Researcher: The target is an ArnR1-like winged helix-turn-helix domain-containing protein from the TACK group.

Target sequence: MPVLRTLLGAHFRILKRLEKAGEDGVVASELIPSREARELVLGMLSSDGLIKRRKKFRGERVFITKKGLILLKSMGEEIVS

Starting antibody Fv, numbered sequentially along each chain: VH: QVQLVQSGAEVKKPGASVKVSCKASGYTFTDYFIHWVRQAPGQGLEWMGYINPFDGATKYNEKFRGKATMTSDTSASTAYMELSSLRSDDTAVYYCARLEGGLIPFAYWGQGTTVTVSS VL: DIVMTQSPSTLSASVGDRVTITCKASQDIDEFLAWYQQKPGKAPKLLISDASSLQSGVPSRFSGSGSGTEFTLTISSLQPDDFATYFCQQYYRSPYTFGQGTKLEIK

Here is the predicted structure of the unmutated complex.
Amino acid sequence: MPVLRTLLGAHFRILKRLEKAGEDGVVASELIPSREARELVLGMLSSDGLIKRRKKFRGERVFITKKGLILLKSMGEEIVS
Amino acid sequence: QVQLVQSGAEVKKPGASVKVSCKASGYTFTDYFIHWVRQAPGQGLEWMGYINPFDGATKYNEKFRGKATMTSDTSASTAYMELSSLRSDDTAVYYCARLEGGLIPFAYWGQGTTVTVSS
Amino acid sequence: DIVMTQSPSTLSASVGDRVTITCKASQDIDEFLAWYQQKPGKAPKLLISDASSLQSGVPSRFSGSGSGTEFTLTISSLQPDDFATYFCQQYYRSPYTFGQGTKLEIK
């Protein structure tokens, strides 16, 4: 439970930032500067369908999905209550 | 088949307001943002902003903040844009548009709504 | 705001010609560049996304290239149906902005 809560907290902050960015998304290296952490976290979020990733020649951009917005809303309700 | 069908042409006097509708069909309305783009006579295309029908979140081009108000009605699969305090330079064709897959630029467009503001 | 500048503003060409339209961005937009075709009284039609990816149903005589700040749309053999106005558009960062347009006229 402690490890899961820690991971959910980090994922919550990432999804909140992506929610704010909307259709612009966020440059992946600005979202998570560490390459190893970035690949781990974005890989998990992408495989769960919570984000979409667009890799281009000069970098990667990340966007929240509808599923990600749903999870974000449910995590926000759990944290607040 | 994805379709965006807009309300008909409008003629308004300066100071009035207008509400343009954009009815979506052929897809799940809450899955995609609806964008608004204007095209004034002799001018290029200008992005005005978007609405996410899932949660009502909006983003406006600062040029149109206070001028345009974007809303949606999920039960009617319809997005709306209201323009307030109309001036003659608000005369334009207004389009609604949607991204393909959420990551590709405007693949689907409404037919456009002409708004004419004249005294 | 990212300014998109197209050239030329008007282009006259004959059927069968190879034509090139240029679009320049005021800052690096990677490959987040689209091309649209618009005919009078009609909505824009997406031709190319991501600078070079041809949309389904668009004839292969259309191609796009470029990255960073300079982009081109090429029609390898102009057809009568290609008479239209062409717009580039960046979607790297809002506000999304369009070039002023290039009117392609058939000689």
């Amino acid at each position: 439970m402690p490890v899961l809560r820690t991971l959910l907290g980090a994922h919550f902050r990432i999804l909140k930032r992506l929610e704010k960015a909307g259709e612009d998304g966020v440059v992946a290296s600005e979202l998570i500067p560490s390459r190893e952490a970035r690949e781990l976290v974005l890989g998990m979020l992408s495989s769960d369908g919570l984000i979409k990733r667009r890799k281009k020649f000069r970098g990667e951009r990340v966007f929240i999905t509808k599923k990600g917005l749903i999870l974000l809303k449910s995590m926000g309700e759990e944290i607040v209550s | 088949q994805v379709q965006l069908v807009q309300s008909g042409a409008e003629v308004k006097k300066p100071g009035a307001s207008v509400k343009v509708s954009c009815k979506a069909s052929g897809y799940t309305f809450t899955d995609y943002f609806i964008h608004w783009v204007r095209q004034a006579p002799g001018q290029g295309l200008e992005w005005m902003g978007y609405i996410n029908p899932f949660d009502g979140a909006t983003k406006y081009n600062e040029k149109f903040r206070g001028k345009a108000t974007m809303t949606s009605d999920t039960s009617a699969s319809t997005a709306y844009m209201e323009l307030s305090s109309l001036r003659s330079d608000d005369t334009a064709v207004y389009y609604c548009a949607r991204l393909e897959g959420g990551l590709i630029p405007f693949a689907y467009w409404g037919q456009g709504t002409t708004v004419t503001v004249s005294s | 705001d990212i300014v998109m500048t197209q050239s030329p503003s008007t282009l006259s060409a004959s059927v069968g010609d190879r034509v090139t339209i240029t679009c320049k961005a005021s800052q690096d937009i990677d490959e987040f560049l689209a091309w649209y075709q618009q005919k009078p009284g009609k909505a824009p039609k997406l031709l190319i996304s991501d600078a070079s990816s041809l949309q389904s149903g668009v004839p292969s005589r259309f191609s796009g290239s470029g990255s960073g700040t300079e982009f081109t749309l090429t029609i390898s053999s102009l057809q009568p149906d290609d008479f239209a106005t062409y717009f580039c558009q960046q979607y790297y960062r809002s506000p999304y902005t369009f070039g002023q347009g290039t009117k392609l006229e058939i000689k």

Modeller: Every structure and shift in binding here is predicted, not measured.

Researcher: Claim: heavy Y50V is a better predicted binder than the start, our first baseline. Agree or disagree?

Modeller: Disagree; it is predicted to bind far worse. In CDR-H2, heavy Tyr50 rests against target Glu23, which the shorter valine may not reach. The mutant has no reliable pose.

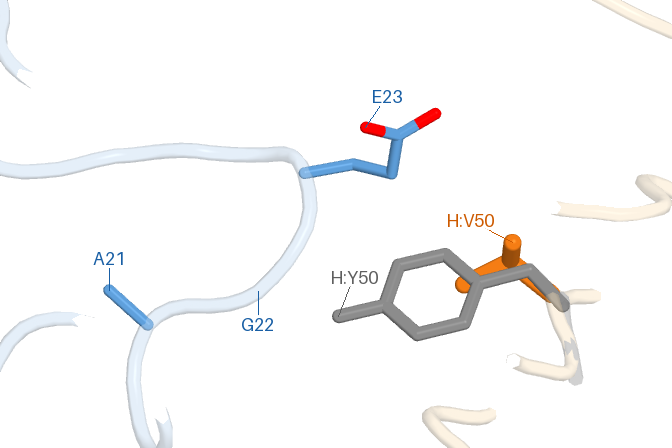
Heavy Y50V laid onto the baseline pose, old side chain gray and new orange, with target Ala21, Gly22 and Glu23 blue. Dashes in these pictures mark polar contacts in a single prediction; the description keeps to bonds found in a majority of the models.

Researcher: Is heavy L99K + light F32N predicted to be the better binder?

Modeller: Yes, predicted better, making it the baseline. In CDR-H3, heavy Lys99 lies against target Glu23 as leucine did, now with a complementary charge. In CDR-L1, light Asn32 trades phenylalanine's packing against target Arg54, Lys56 and Arg61 for a hydrogen bond to Arg54. Neither change can be credited alone.

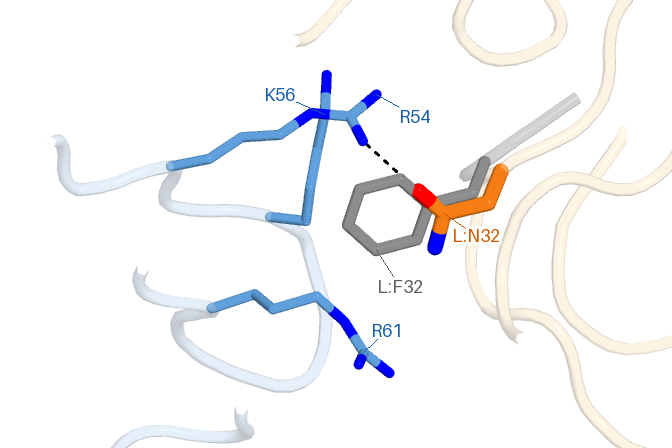
Light F32N with target Arg54, Lys56 and Arg61.

Researcher: Is heavy D55Q expected to bind worse than the baseline?

Modeller: No, it is predicted equivalent, so the baseline stays. Glutamine removes a negative charge near target Glu19 but only grazes that residue and target Leu69. Any repulsion there seems to cost little.

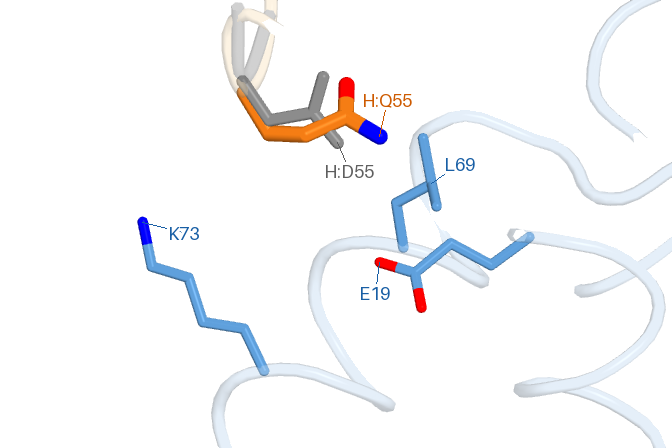
Heavy D55Q with target Glu19, Leu69 and Lys73.

Researcher: Does heavy T30E + Y50I retain less predicted affinity?

Modeller: Yes, far less, and no dependable pose emerges. Heavy Thr30 hydrogen-bonds to target Lys66 in the baseline. Losing heavy Tyr50 is the likelier cause, given the valine mutant, but these changes aren't separated.

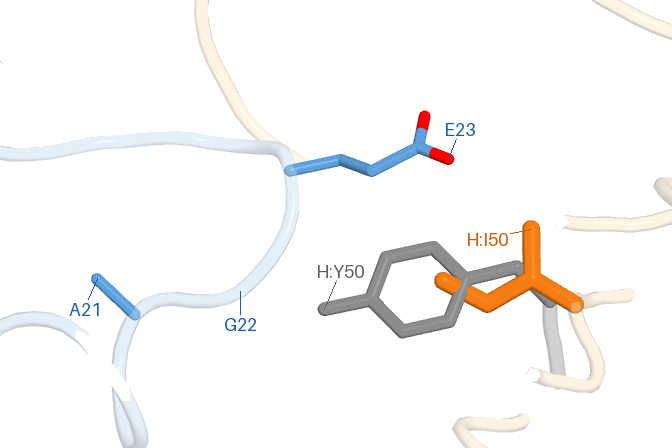
Heavy Y50I with target Ala21, Gly22 and Glu23.

Researcher: Claim: light D50I + Y96H improves predicted binding. Agree or disagree?

Modeller: Disagree; it is modelled as far worse. In the baseline, light Asp50 pairs with positive charge around target Lys56, and light Tyr96 hydrogen-bonds to target Asp24 and the Glu23 backbone. Either change could matter, and the mutant's pose is too uncertain to say which.

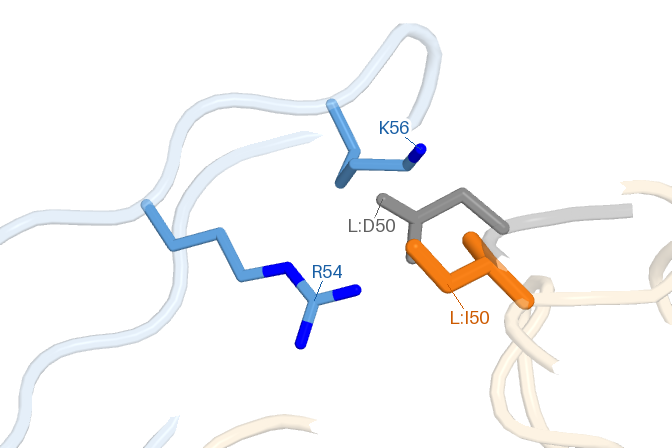
Light D50I with target Arg54 and Lys56.

Researcher: Is heavy T30D predicted to bind better?

Modeller: Yes, and it becomes the baseline. This CDR-H1 position's hydrogen bond to target Lys66 turns into a salt bridge. A second carboxylate beside heavy Asp31 plausibly suits that lysine, although contacts also shift in CDR-H3 and CDR-L1.

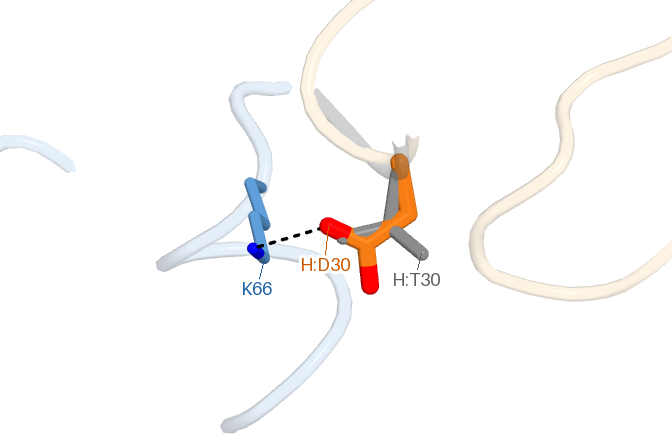
Heavy T30D with target Lys66.

Researcher: Is heavy E100A + light Y92D worse in predicted binding?

Modeller: Yes, it is worse. Heavy Ala100 gives up glutamate's faint contact with target Arg54. In CDR-L3, light Asp92 keeps the backbone hydrogen bond to target Arg61 and replaces tyrosine's packing with a salt bridge. A new charge pair thus guarantees no gain, though either change could be responsible.

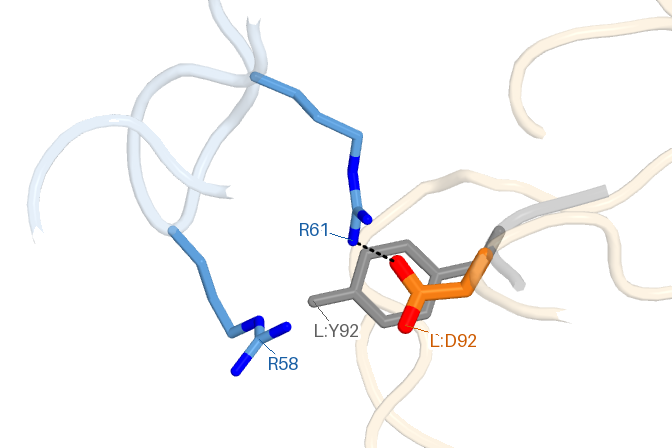
Light Y92D with target Arg58 and Arg61.

Researcher: Does light Y92R retain less computed affinity than the baseline?

Modeller: Yes, it retains less. Both the packing and the backbone hydrogen bond with target Arg61 disappear, leaving two positive side chains close together. Repulsion probably contributes.

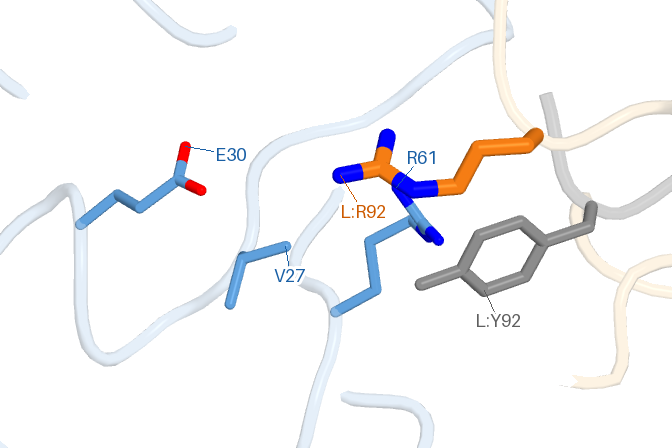
Light Y92R with target Val27, Glu30 and Arg61.

Researcher: Claim: heavy F54G + G102A is the better predicted binder. Agree or disagree?

Modeller: Disagree; it is predicted far worse, with no trustworthy pose. Heavy Phe54 covers target Lys66, Leu69 and Ile70, a largely nonpolar patch that glycine cannot fill. Heavy Gly102 skims target Glu23, Arg54 and Phe63, where alanine might crowd the loop. Their shares of the loss are unknown.

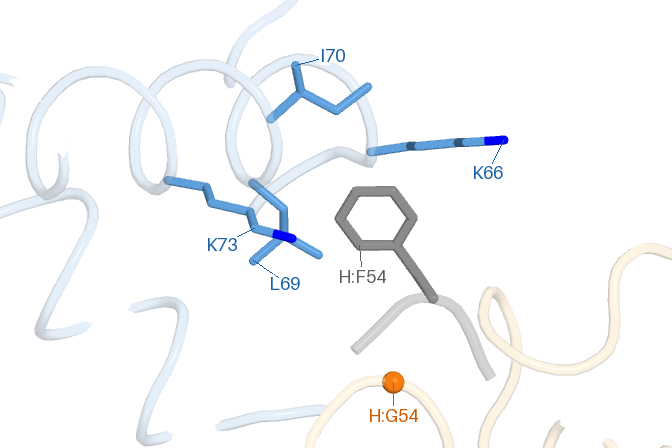
Heavy F54G with target Lys66, Leu69, Ile70 and Lys73.

Researcher: Is light D50I alone predicted to be better?

Modeller: No, predicted far worse. Isoleucine at this CDR-L2 position touches target Lys56 but cannot replace aspartate's salt bridge, suggesting that the charge matters. This change could by itself explain the earlier result with light Y96H.

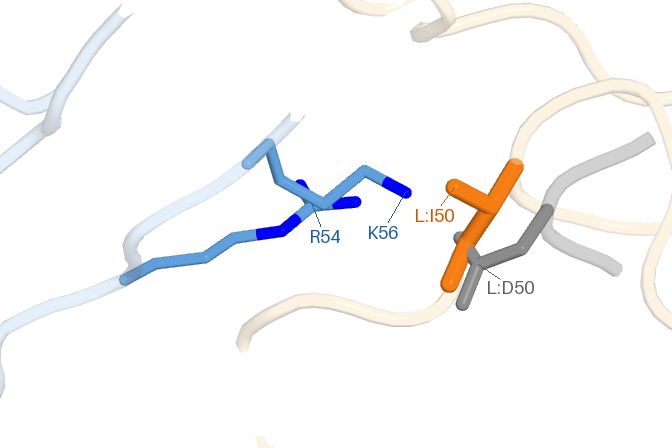
Light D50I with target Arg54 and Lys56.

Researcher: Is heavy I104S expected to bind worse?

Modeller: No, it is predicted better and becomes the baseline. Isoleucine and serine both merely brush target Arg54, but neighbouring heavy Leu103 gains backbone hydrogen bonds to target Arg54 and Lys56. The smaller, polar residue may let CDR-H3 settle against that strand.

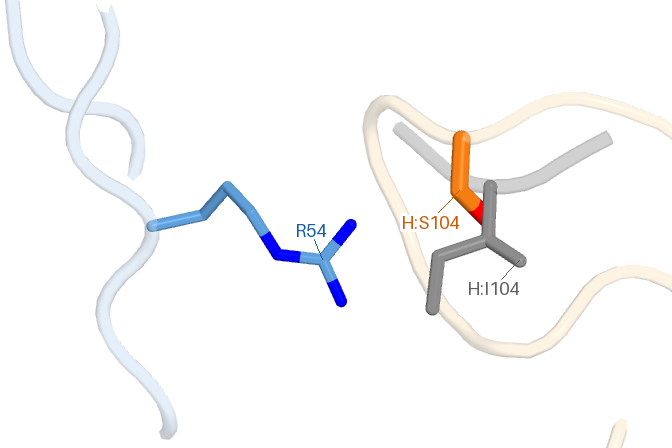
Heavy I104S with target Arg54.

Researcher: Does light Y96H alone retain less predicted affinity?

Modeller: Yes, it retains less. Histidine hydrogen-bonds to target Asp24 as tyrosine does, but nearby light Ser94 loses its backbone hydrogen bond to that aspartate. Tyrosine may hold CDR-L3 in a more suitable shape.

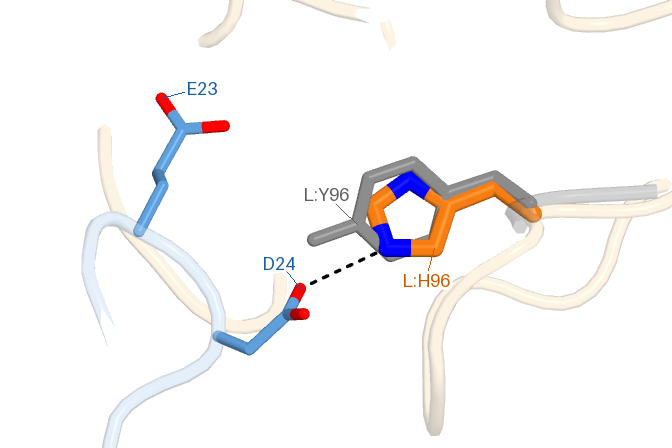
Light Y96H with target Glu23 and Asp24.

Researcher: Claim: heavy F33Y beats the baseline in modelled binding. Agree or disagree?

Modeller: Disagree; it's about equal, so phenylalanine stays. Either ring sits against target Gly22 and Glu23, and the added hydroxyl finds no evident partner.

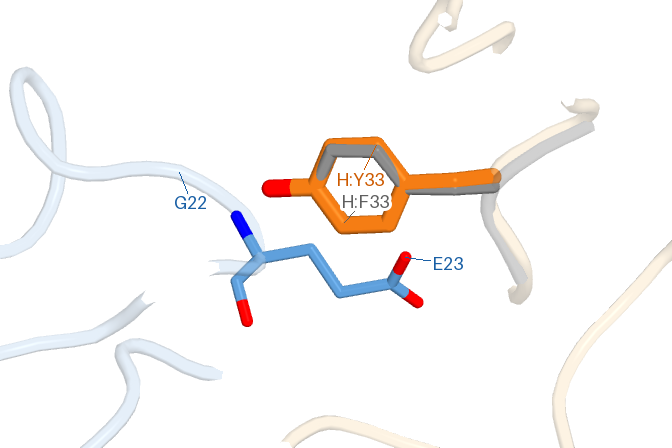
Heavy F33Y with target Gly22 and Glu23.

Researcher: Is light Y92M predicted to be the better binder?

Modeller: No, predicted comparable, and it isn't kept. Methionine loses the packing against target Arg61 but preserves the backbone hydrogen bond. The ring appears dispensable, at least with this uncharged replacement.

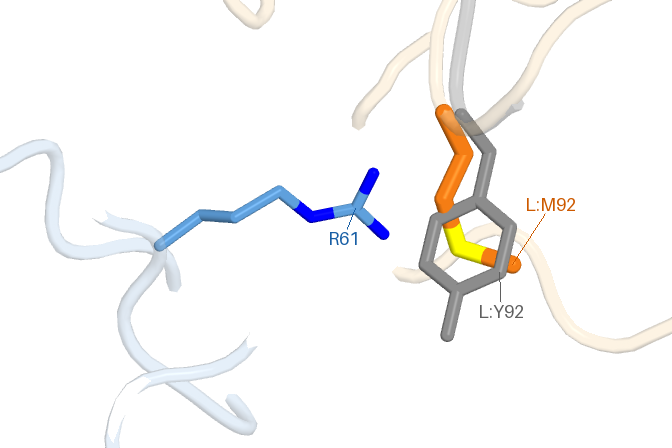
Light Y92M with target Arg61.

Researcher: Is light R93E modelled as a worse binder?

Modeller: No, it is equivalent, leaving the baseline unchanged. Light Arg93 sits near the similarly charged target Arg61, whereas glutamate makes only glancing contact with target Asp24. Again, relieving an apparent repulsion brings no clear benefit.

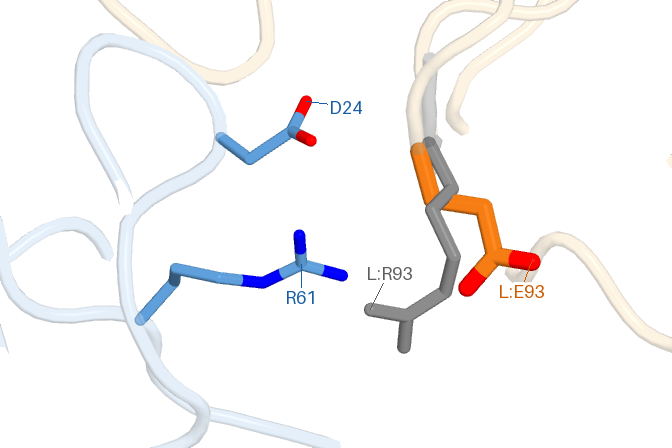
Light R93E with target Asp24 and Arg61.

Researcher: Does heavy D31G retain less predicted affinity?

Modeller: No, about the same, and the baseline stands. Glycine loses the salt bridge to target Lys66 and makes no lasting contact. Heavy Asp30 may be enough to satisfy that lysine.

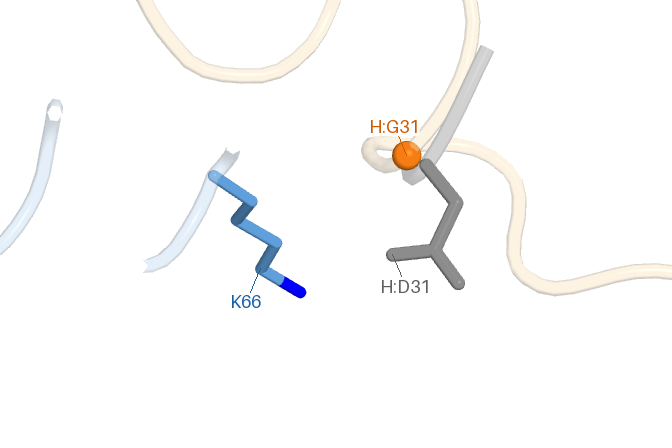
Heavy D31G with target Lys66.

Researcher: Which design is best overall?

Modeller: The one with heavy T30D + L99K + I104S and light F32N. It is predicted to bind far better than the start, with a confidently modelled interface.

Its sequence: VH: QVQLVQSGAEVKKPGASVKVSCKASGYTFDDYFIHWVRQAPGQGLEWMGYINPFDGATKYNEKFRGKATMTSDTSASTAYMELSSLRSDDTAVYYCARKEGGLSPFAYWGQGTTVTVSS VL: DIVMTQSPSTLSASVGDRVTITCKASQDIDENLAWYQQKPGKAPKLLISDASSLQSGVPSRFSGSGSGTEFTLTISSLQPDDFATYFCQQYYRSPYTFGQGTKLEIK

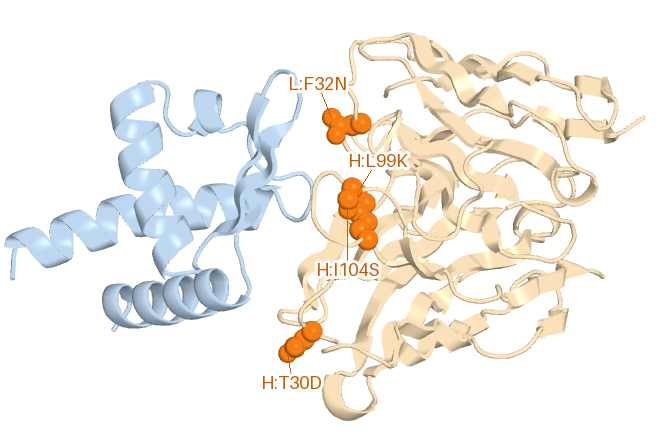
The whole final complex, target pale blue and binder pale orange, with side chains that differ from the start as orange spheres.

Researcher: What does this target want from a binder?

Modeller: The predictions favor aspartates facing its lysines: light Asp50 at target Lys56, and heavy Asp30 at target Lys66. Around target Gly22, Glu23 and Asp24, they favor heavy Tyr50, light Tyr96 and either phenylalanine or tyrosine at heavy 33. Heavy Phe54 probably supplies useful nonpolar bulk against target Leu69 and Ile70, though that evidence comes from a double change.

Near target Arg54 and Lys56, they favor a small serine at heavy 104, apparently for its neighbour's backbone hydrogen bonds. Heavy Lys99 and light Asn32 are supported only as a pair.

They argue against branched aliphatic residues at position 50 of either chain, histidine at light 96, and arginine or possibly aspartate at light 92. Removing the like charges at heavy 55 or light 93 offers no predicted gain with the replacements tried.